An aspartate sat in the middle of this site, on an acidic loop of the target, a RidA family protein from Pseudomonadota. In the starting antibody Fv, the heavy chain faced that loop while the light chain lay against neighbouring helices. All the structures and binding effects described here came from computation, not from measurement.

The target sequence: MTLQKKLHRSGPYADLFSQGVQVDNTLYLAGQVGMDDSGSIPDDLLSQMTLAYQNVASVLAEFGAGMDNIVDETWFVTDVNDCMAQVEALFTQRHMIYGKAPEVSQTLVQIGALVDPALKIEIKCIAVLG

The starting design: VH: EVKLHQSGAELVNPGASVKISCKAPGYKNTRIKLEWVKQRPGHGLEWIGEIQLKNGKANYNEKFKDKATFTADTSSNTAYMQLSSLTSDDSAVYYCAKDDARYWGQGTTVTVSS VL: DIELTQSPSSMYASLGERVTITCKASQDIIVMLNWFQQKPGKSPKTLIYHVIQLMDGVPSRFSGSGSGQDYSLIISSLEFEDMGIYYCLQVKKSPLTFGGGTKLELK

Predicted complex (target, then binder):
């Protein structure tokens, strides 16, 4: 059985790695950060989380998928204490982004750094097509 | 607290150009953008566009693409908007904003003499 | 461009009254909506971003709700300092666009 991969590449890193990889019905997405198309990063964690999810949704759409297809997510944060201090607001916003109580597994961990010092969160997702 | 400081009021002749500034405080985050909004008395608000201060990349509302030109000075965290070929329709208060208009400057009144 | 339709365009309300202002987007903006207040001769002041998130220093009597295309700003108990004009703003897609405003006056 030969492994078949459907790839999506976009943005400034398209030559370096795929932003999405489909194998059978499973989608493996590159981590997304709170950066817009201009390369701008909002100051606060909540806005970065929201934008990161918008960027996840954009990649999902290239495979005909949506937020309901996500089954697993990992939050990589640069300051877990700051994150937990506002966790109710973050998870309320996350609920609204999904449109319902999310049906996903989740890991939330602190890391030493992201690729730009202004970044506070990166969201890594795995999705499954129907 | 975000405090955006804009340059002072301008009285200008028709057909001339004017350049107004917006200074943001220094931040650890060097990838900020500043945005410009026009407000005329009795006429709602209009987003003119935005500029990313580090790379100078500008994004304009198509309505203002031939009217406004953005520049930035990264070392001073300052954005500039130049308005060209001024007419009475350009008389307005111009606001600088940050983070998708979550924070607003004090406004700069531009008056084009008749 | 995404159009925002605010309702009502103006209203009168009594102190202590619950006030609701609505904003309808021409397409799904997926919680990318802000609310701001402007008083005569003053700069805009953002109250709420991303539908429900209060800016620092904004009283808890202000709240937001909605999803998709339909959004609301709620003042649970009107106070005198709440008079002014309220605007919604969508921040999902360039160009950013504003509602027409709601003028809130004391009855």
């Amino acid at each position: 059985m030969t492994l078949q991969k459907k790839l999506h590449r976009s943005g400034p890193y398209a030559d370096l790695f795929s932003q999405g990889v489909q194998v059978d019905n499973t989608l493996y997405l590159a981590g997304q950060v709170g950066m817009d198309d201009s390369g701008s990063i909002p100051d606060d964690l909540l806005s970065q989380m929201t934008l990161a999810y918008q960027n996840v949704a954009s990649v999902l759409a290239e495979f005909g998928a949506g937020m309901d297809n996500i089954v697993d997510e990992t939050w990589f944060v640069t300051d877990v204490n700051d994150c937990m201090a506002q966790v109710e607001a973050l998870f309320t916003q996350r609920h609204m982004i999904y449109g319902k109580a999310p049906e996903v597994s989740q890991t939330l961990v602190q890391i030493g750094a992201l690729v730009d010092p202004a970044l506070k969160i990166e969201i890594k997702c795995i999705a499954v097509l129907g | 607290e975000v405090k955006l400081h804009q340059s002072g009021a301008e009285l200008v002749n028709p057909g001339a150009s004017v350049k107004i500034s917006c200074k943001a405080p220094g931040y650890k985050n060097t990838r900020i953008k500043l945005e410009w909004v026009k407000q005329r008395p009795g006429h709602g608000l209009e987003w003119i566009g935005e500029i990313q201060l580090k790379n100078g990349k500008a994004n304009y509302n198509e309505k203002f693409k031939d009217k406004a030109t953005f520049t930035a000075d990264t070392s001073s965290n300052t954005a500039y908007m130049q308005l060209s070929s001024l007419t009475s329709d350009d008389s307005a208060v111009y606001y600088c904003a940050k983070d998708d208009a979550r924070y607003w400057g004090q406004g700069t009144t531009v008056t084009v003499s008749s | 461009d995404i159009e925002l339709t605010q309702s009502p365009s103006s209203m009168y309300a009594s102190l202590g009254e619950r006030v609701t202002i609505t904003c309808k987007a021409s397409q799904d903006i997926i919680v990318m909506l802000n609310w701001f207040q402007q008083k005569p001769g003053k700069s805009p002041k953002t109250l709420i971003y991303h539908v429900i998130q209060l800016m620092d220093g904004v009283p808890s009597r202000f709240s937001g709700s909605g999803s998709g295309q339909d959004y609301s700003l709620i003042i649970s108990s009107l106070e005198f300092e709440d008079m002014g004009i309220y605007y919604c703003l969508q921040v999902k897609k360039s160009p950013l666009t504003f509602g027409g405003g709601t003028k809130l006056e004391l009855k």

The aspartate was the target's D43. Numbering runs sequentially along each chain rather than by an antibody scheme. Binder residues carry a heavy-chain or light-chain label, and all others belong to the target.

Round one tried heavy-chain R102W/light-chain V31I. The arginine had formed a salt bridge with D44 and a hydrogen bond to S47, and the valine had rested on M96. The modelled interface deteriorated sharply from the start. Although the isoleucine reached T50, Q93, M96 and I97, the tryptophan found no lasting partner. Losing the charge pair probably outweighed the added packing.

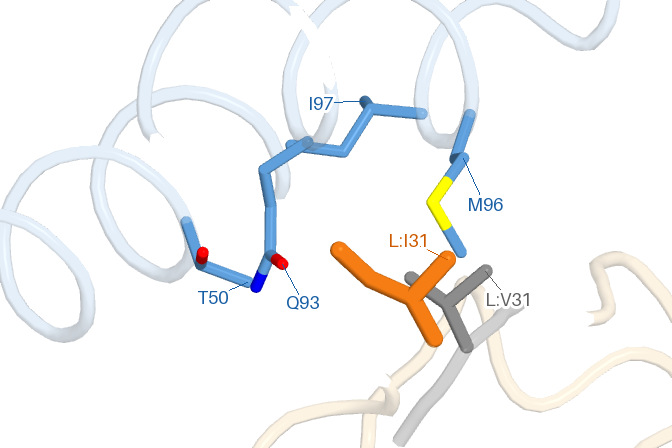
Light-chain V31I is shown near T50, Q93, M96 and I97, with the old side chain gray, the new one orange and target residues blue. The close-ups each come from a single predicted structure, whose polar contacts are dashed; only those that persist from model to model count as bonds in the text.

Round two, again from the start, brought light-chain I30L/Y49F. The isoleucine had made no steady contact, while the tyrosine had leaned on L46. This pair was expected to enhance affinity, and it became the best design so far. The leucine settled against Q54, whereas the phenylalanine only grazed S47, so the new foothold on the helix was the likelier benefit.

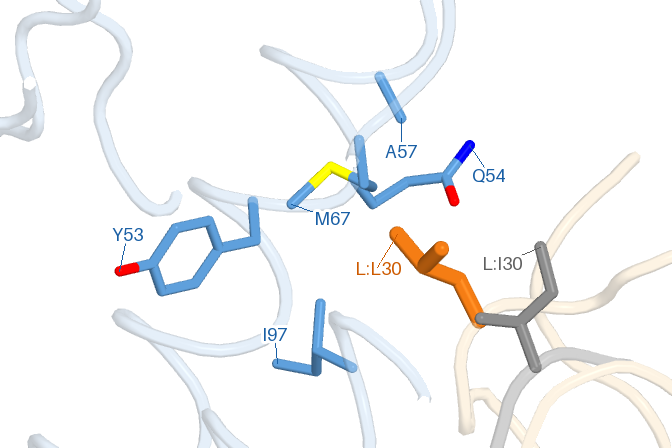
Light-chain I30L appears with Y53, Q54, A57, M67 and I97.

On that background came heavy-chain I32T/light-chain H50Y. The isoleucine had brushed S40, and the histidine had touched T50 and made a backbone hydrogen bond with Q93. The modelled interface held level, and the pair was dropped. The tyrosine added L46 and S47 to the histidine's contacts, while the threonine stayed marginal. Covering more surface did not by itself appear to help.

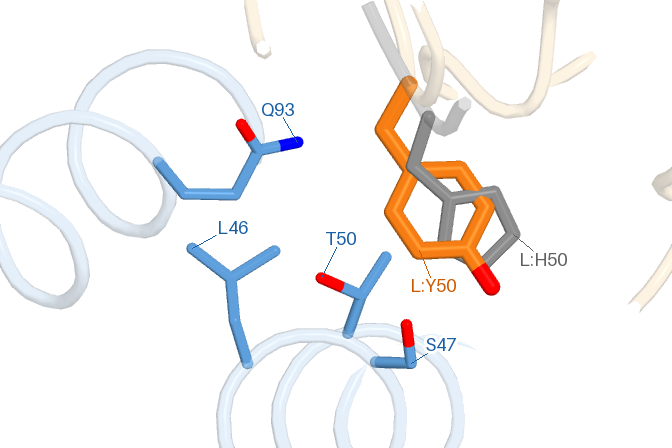
Light-chain H50Y is drawn beside L46, S47, T50 and Q93.

Round four combined heavy-chain N29Q/light-chain V51F. The asparagine had hydrogen-bonded to D43 and the backbone of I41, and the valine had lain against M96. Predicted affinity fell steeply. The longer glutamine kept only the I41 bond, and nearby heavy-chain R31 lost its own backbone bond to I41. The phenylalanine still touched only M96. A disturbed polar network, excess bulk or both could have been responsible.

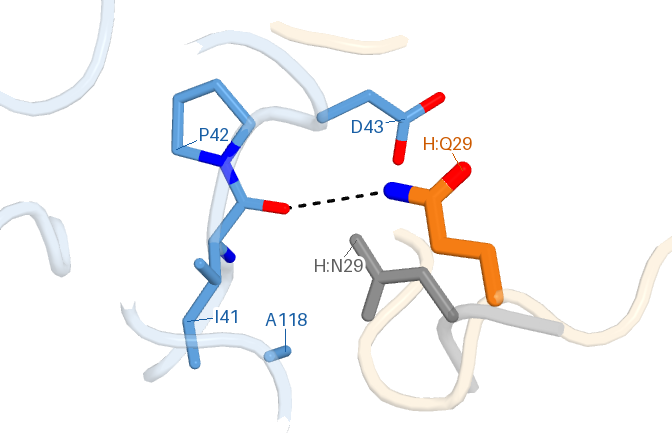
Heavy-chain N29Q is seen with I41, P42, D43 and A118.

Next came heavy-chain R31H/light-chain F49Y. The arginine had touched M35, I41 and D116, bonded to the backbones of G39 and I41, and formed a salt bridge with D116. The phenylalanine had skimmed S47. Expected affinity was essentially unchanged, and neither swap was kept. The histidine preserved the I41 backbone bond and hydrogen-bonded to D116, apparently an adequate substitute. The restored tyrosine also just skimmed S47, supporting the idea that the leucine had driven round two.

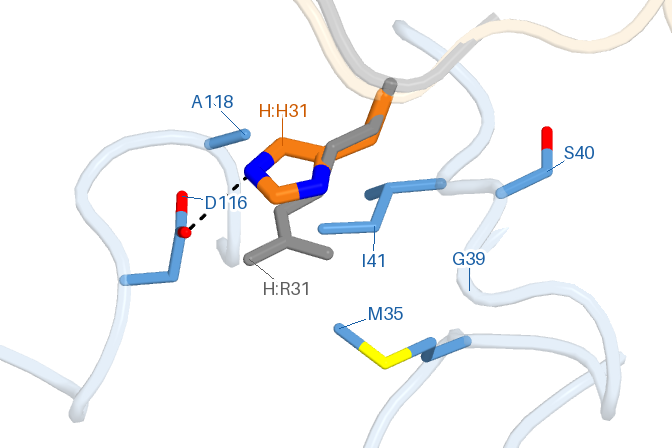
Heavy-chain R31H is shown among M35, G39, S40, I41, D116 and A118.

Round six tested light-chain L30W/M32W, where both old residues had rested on Q54. The modelled interface improved, making this the best design so far. Light-chain W30 spread over Y53, Q54 and I97 and hydrogen-bonded to the backbone of I97. Light-chain W32 covered T50, L51 and Q54, with a hydrogen bond to Q54. Tryptophan offers a broad ring and a hydrogen-bond donor, which plausibly suited this partly polar surface, though the two contributions could not be separated.

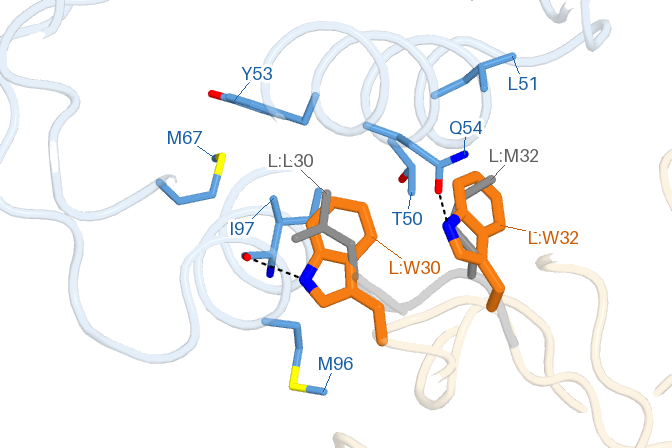
Light-chain L30W/M32W is pictured with T50, L51, Y53, Q54, M67, M96 and I97.

Heavy-chain N29F/R31Y then put rings on the loop side. The asparagine had held I41, D43 and A118, and the arginine had touched M35 and I41 and paired with D116. These swaps were expected to reduce affinity and were discarded. The phenylalanine lay on P117 and A118 without either of the asparagine's hydrogen bonds. The tyrosine bonded to I41 and D116 much as the tolerated histidine had, so suspicion fell more on the loss of asparagine.

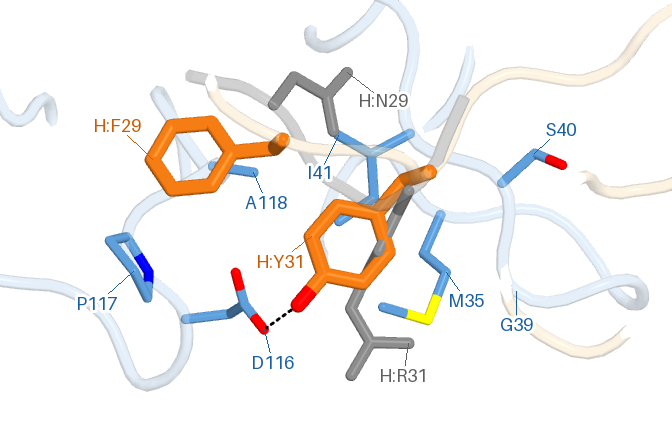
Heavy-chain N29F/R31Y appears with M35, G39, S40, I41, D116, P117 and A118.

In round eight the swaps were heavy-chain Q52V/light-chain W30G. The glutamine had touched S40 and bonded to the backbone of G39, while the tryptophan had covered Y53, Q54 and I97. The modelled interface deteriorated. Valine touched S38 and S40 but could not supply the hydrogen bond, and glycine made no stable contact. Either loss could have explained the decline.

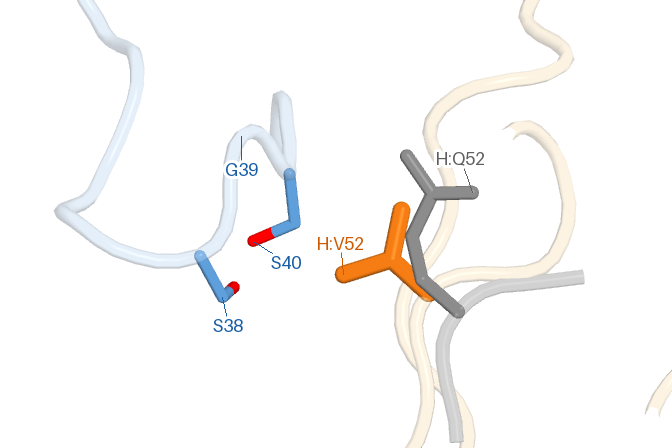
Heavy-chain Q52V is drawn next to S38, G39 and S40.

Round nine returned to the two-tryptophan design with light-chain W32F/S94K. That tryptophan had touched T50 and L51 and bonded to Q54, while the serine had no regular partner. Predicted affinity rose, and this became the best design so far. The phenylalanine kept T50 and Q54 without the hydrogen bond, and light-chain W30 traded Y53 for A57 and M67. Perhaps the smaller ring let its neighbour settle better. The lysine made no steady contact, although long-range attraction to the acidic target may have contributed.

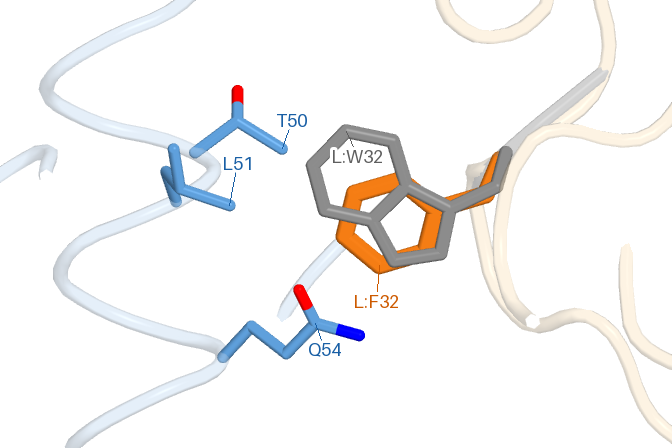
Light-chain W32F is shown against T50, L51 and Q54.

Heavy-chain R31V/K98S replaced two positive residues. The arginine had held I41 and paired with D116, and the lysine had paired with D43. A large drop in affinity was predicted. The pose shifted, both new residues merely brushed D43, and heavy-chain N29 lost its hold on I41, D43 and A118. New contacts formed with D43 and S40, but the two salt bridges had probably helped fix the antibody in place.

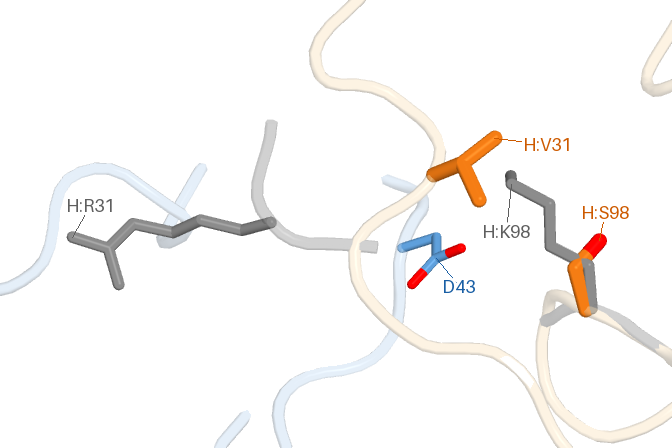
Heavy-chain R31V/K98S is shown near D43, with the old binder laid onto the new pose.

Round eleven paired heavy-chain N29S/N59D. The first asparagine had bonded to I41 and D43 and touched A118, while the second had grazed S38. The modelled interface deteriorated. The serine, seemingly too short for those bonds, only brushed A118. The aspartate sat close to D37, where like charges may have added a penalty.

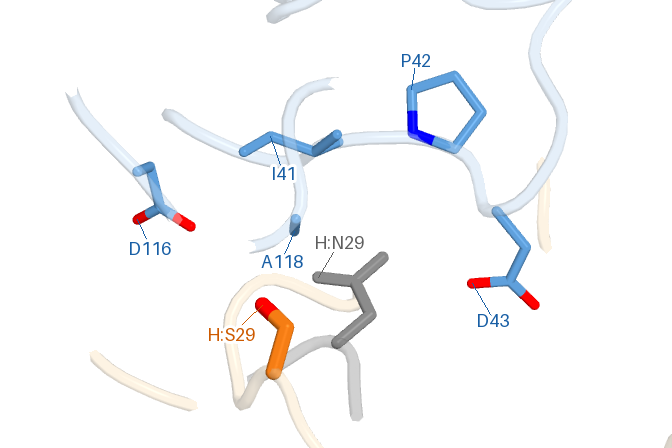
Heavy-chain N29S appears with I41, P42, D43, D116 and A118.

With heavy-chain N29I/N55L, the same asparagine, with its bonds to I41 and D43, was swapped along with one bonded to the backbone of S38. The expected effect was reduced affinity. Isoleucine retained only A118, leucine scarcely met S38, and heavy-chain Q52 lost its bond to G39. Hydrocarbon side chains cannot hydrogen-bond to a loop's backbone, which likely accounted for the result.

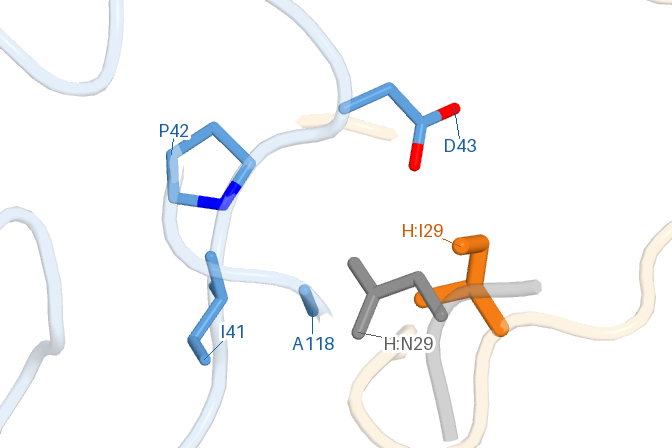
Heavy-chain N29I is pictured beside I41, P42, D43 and A118.

Round thirteen tried light-chain K92I/K94R. One lysine had just reached Q54, and the other had no steady contact. The modelled interface neither improved nor deteriorated appreciably, so both lysines stayed. The isoleucine was equally marginal and the arginine equally unengaged, suggesting that these peripheral positions had some freedom.

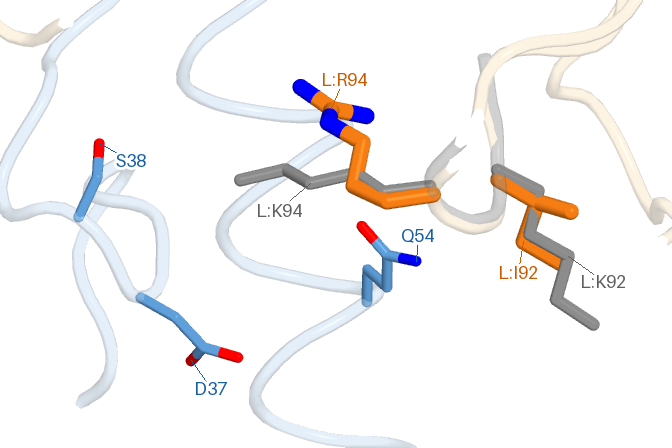
Light-chain K92I/K94R is drawn with D37, S38 and Q54.

Then came heavy-chain D99R/R102F. The aspartate had rested on P42, near the like charges of D43 and D44, and the arginine had engaged D44 and S47. Affinity was expected to fall. Neither replacement made a lasting contact. Any relief from repulsion apparently failed to make up for the lost salt bridge, echoing round one.

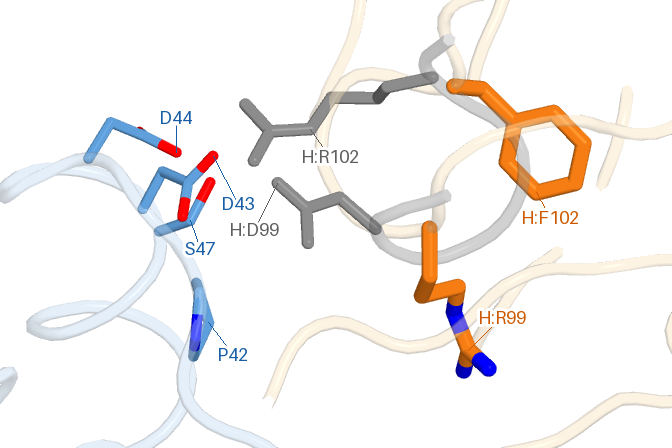
Heavy-chain D99R/R102F is seen with P42, D43, D44 and S47.

Round fifteen introduced light-chain V51Y/I52L. Both old residues had packed against M96, and the isoleucine also against T92. The modelled interface deteriorated badly. The tyrosine touched only M96, the leucine kept only T92, and light-chain H50 lost its backbone bond to Q93. As in round four, a ring at light-chain position 51 gained no new partner, hinting that it crowded the helix.

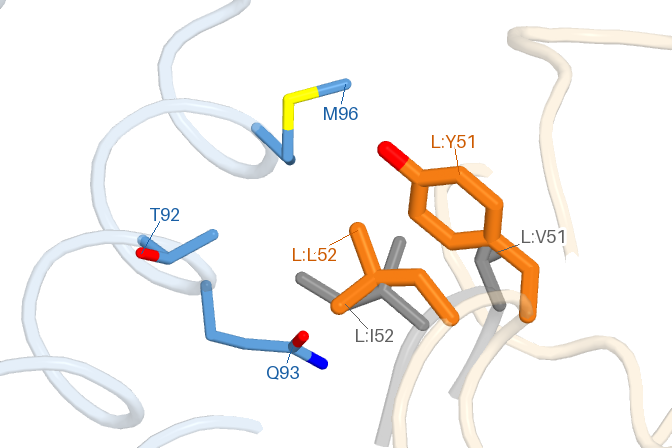
Light-chain V51Y/I52L is shown by T92, Q93 and M96.

Round sixteen combined heavy-chain R31H/K33Q. The arginine had held I41 and D116, and the lysine had touched S40 and formed a salt bridge with D36. The pair was expected to reduce affinity. The glutamine bonded to S38 and S40 but gave up D36, and heavy-chain N55 and K57 lost their bonds to the loop's backbone. The histidine touched S40, I41 and D116 without hydrogen bonds. Since histidine had been tolerated earlier, losing the lysine was the likelier cause.

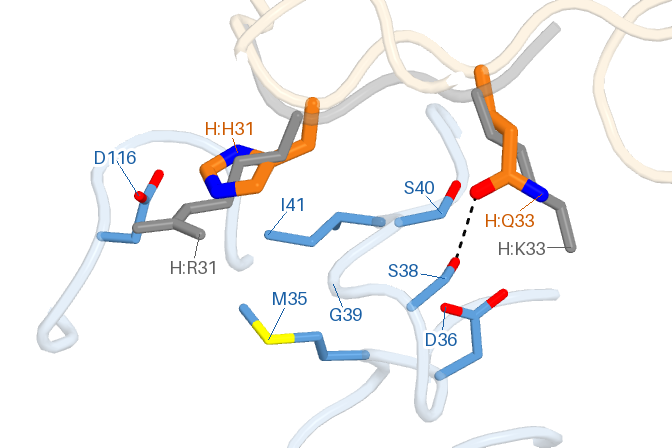
Heavy-chain R31H/K33Q appears among M35, D36, S38, G39, S40, I41 and D116.

The best design overall was that of round nine, carrying light-chain I30W/M32F/Y49F/S94K and an unchanged heavy chain. Its interface was modelled with confidence and was greatly improved over the start.

Its sequence: VH: EVKLHQSGAELVNPGASVKISCKAPGYKNTRIKLEWVKQRPGHGLEWIGEIQLKNGKANYNEKFKDKATFTADTSSNTAYMQLSSLTSDDSAVYYCAKDDARYWGQGTTVTVSS VL: DIELTQSPSSMYASLGERVTITCKASQDIWVFLNWFQQKPGKSPKTLIFHVIQLMDGVPSRFSGSGSGQDYSLIISSLEFEDMGIYYCLQVKKKPLTFGGGTKLELK

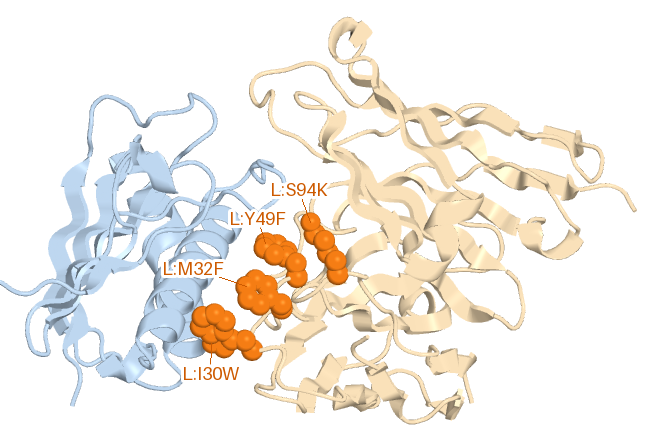
The whole final complex is shown with the target pale blue, the binder pale orange and the side chains that differ from the start as orange spheres.

Because swaps always came in pairs, lessons about single positions remained inferences. On the acidic side, the predictions favored positive heavy-chain partners: K33 for D36, K98 for D43, R102 for D44 and R31 for D116, where histidine could also serve if the lysines stayed. They favored heavy-chain N29 bridging I41 and D43, with heavy-chain Q52, N55 and K57 bonding to the loop's backbone. On the helices, they favored tryptophan at light-chain position 30, an aromatic ring at light-chain position 32 over T50 and Q54, and compact, branched light-chain V51 and I52 against M96. The predictions argued against trading the loop's salt bridges and hydrogen bonds for hydrophobic side chains, adding negative charge beside D37, or placing a bulky ring at light-chain position 51.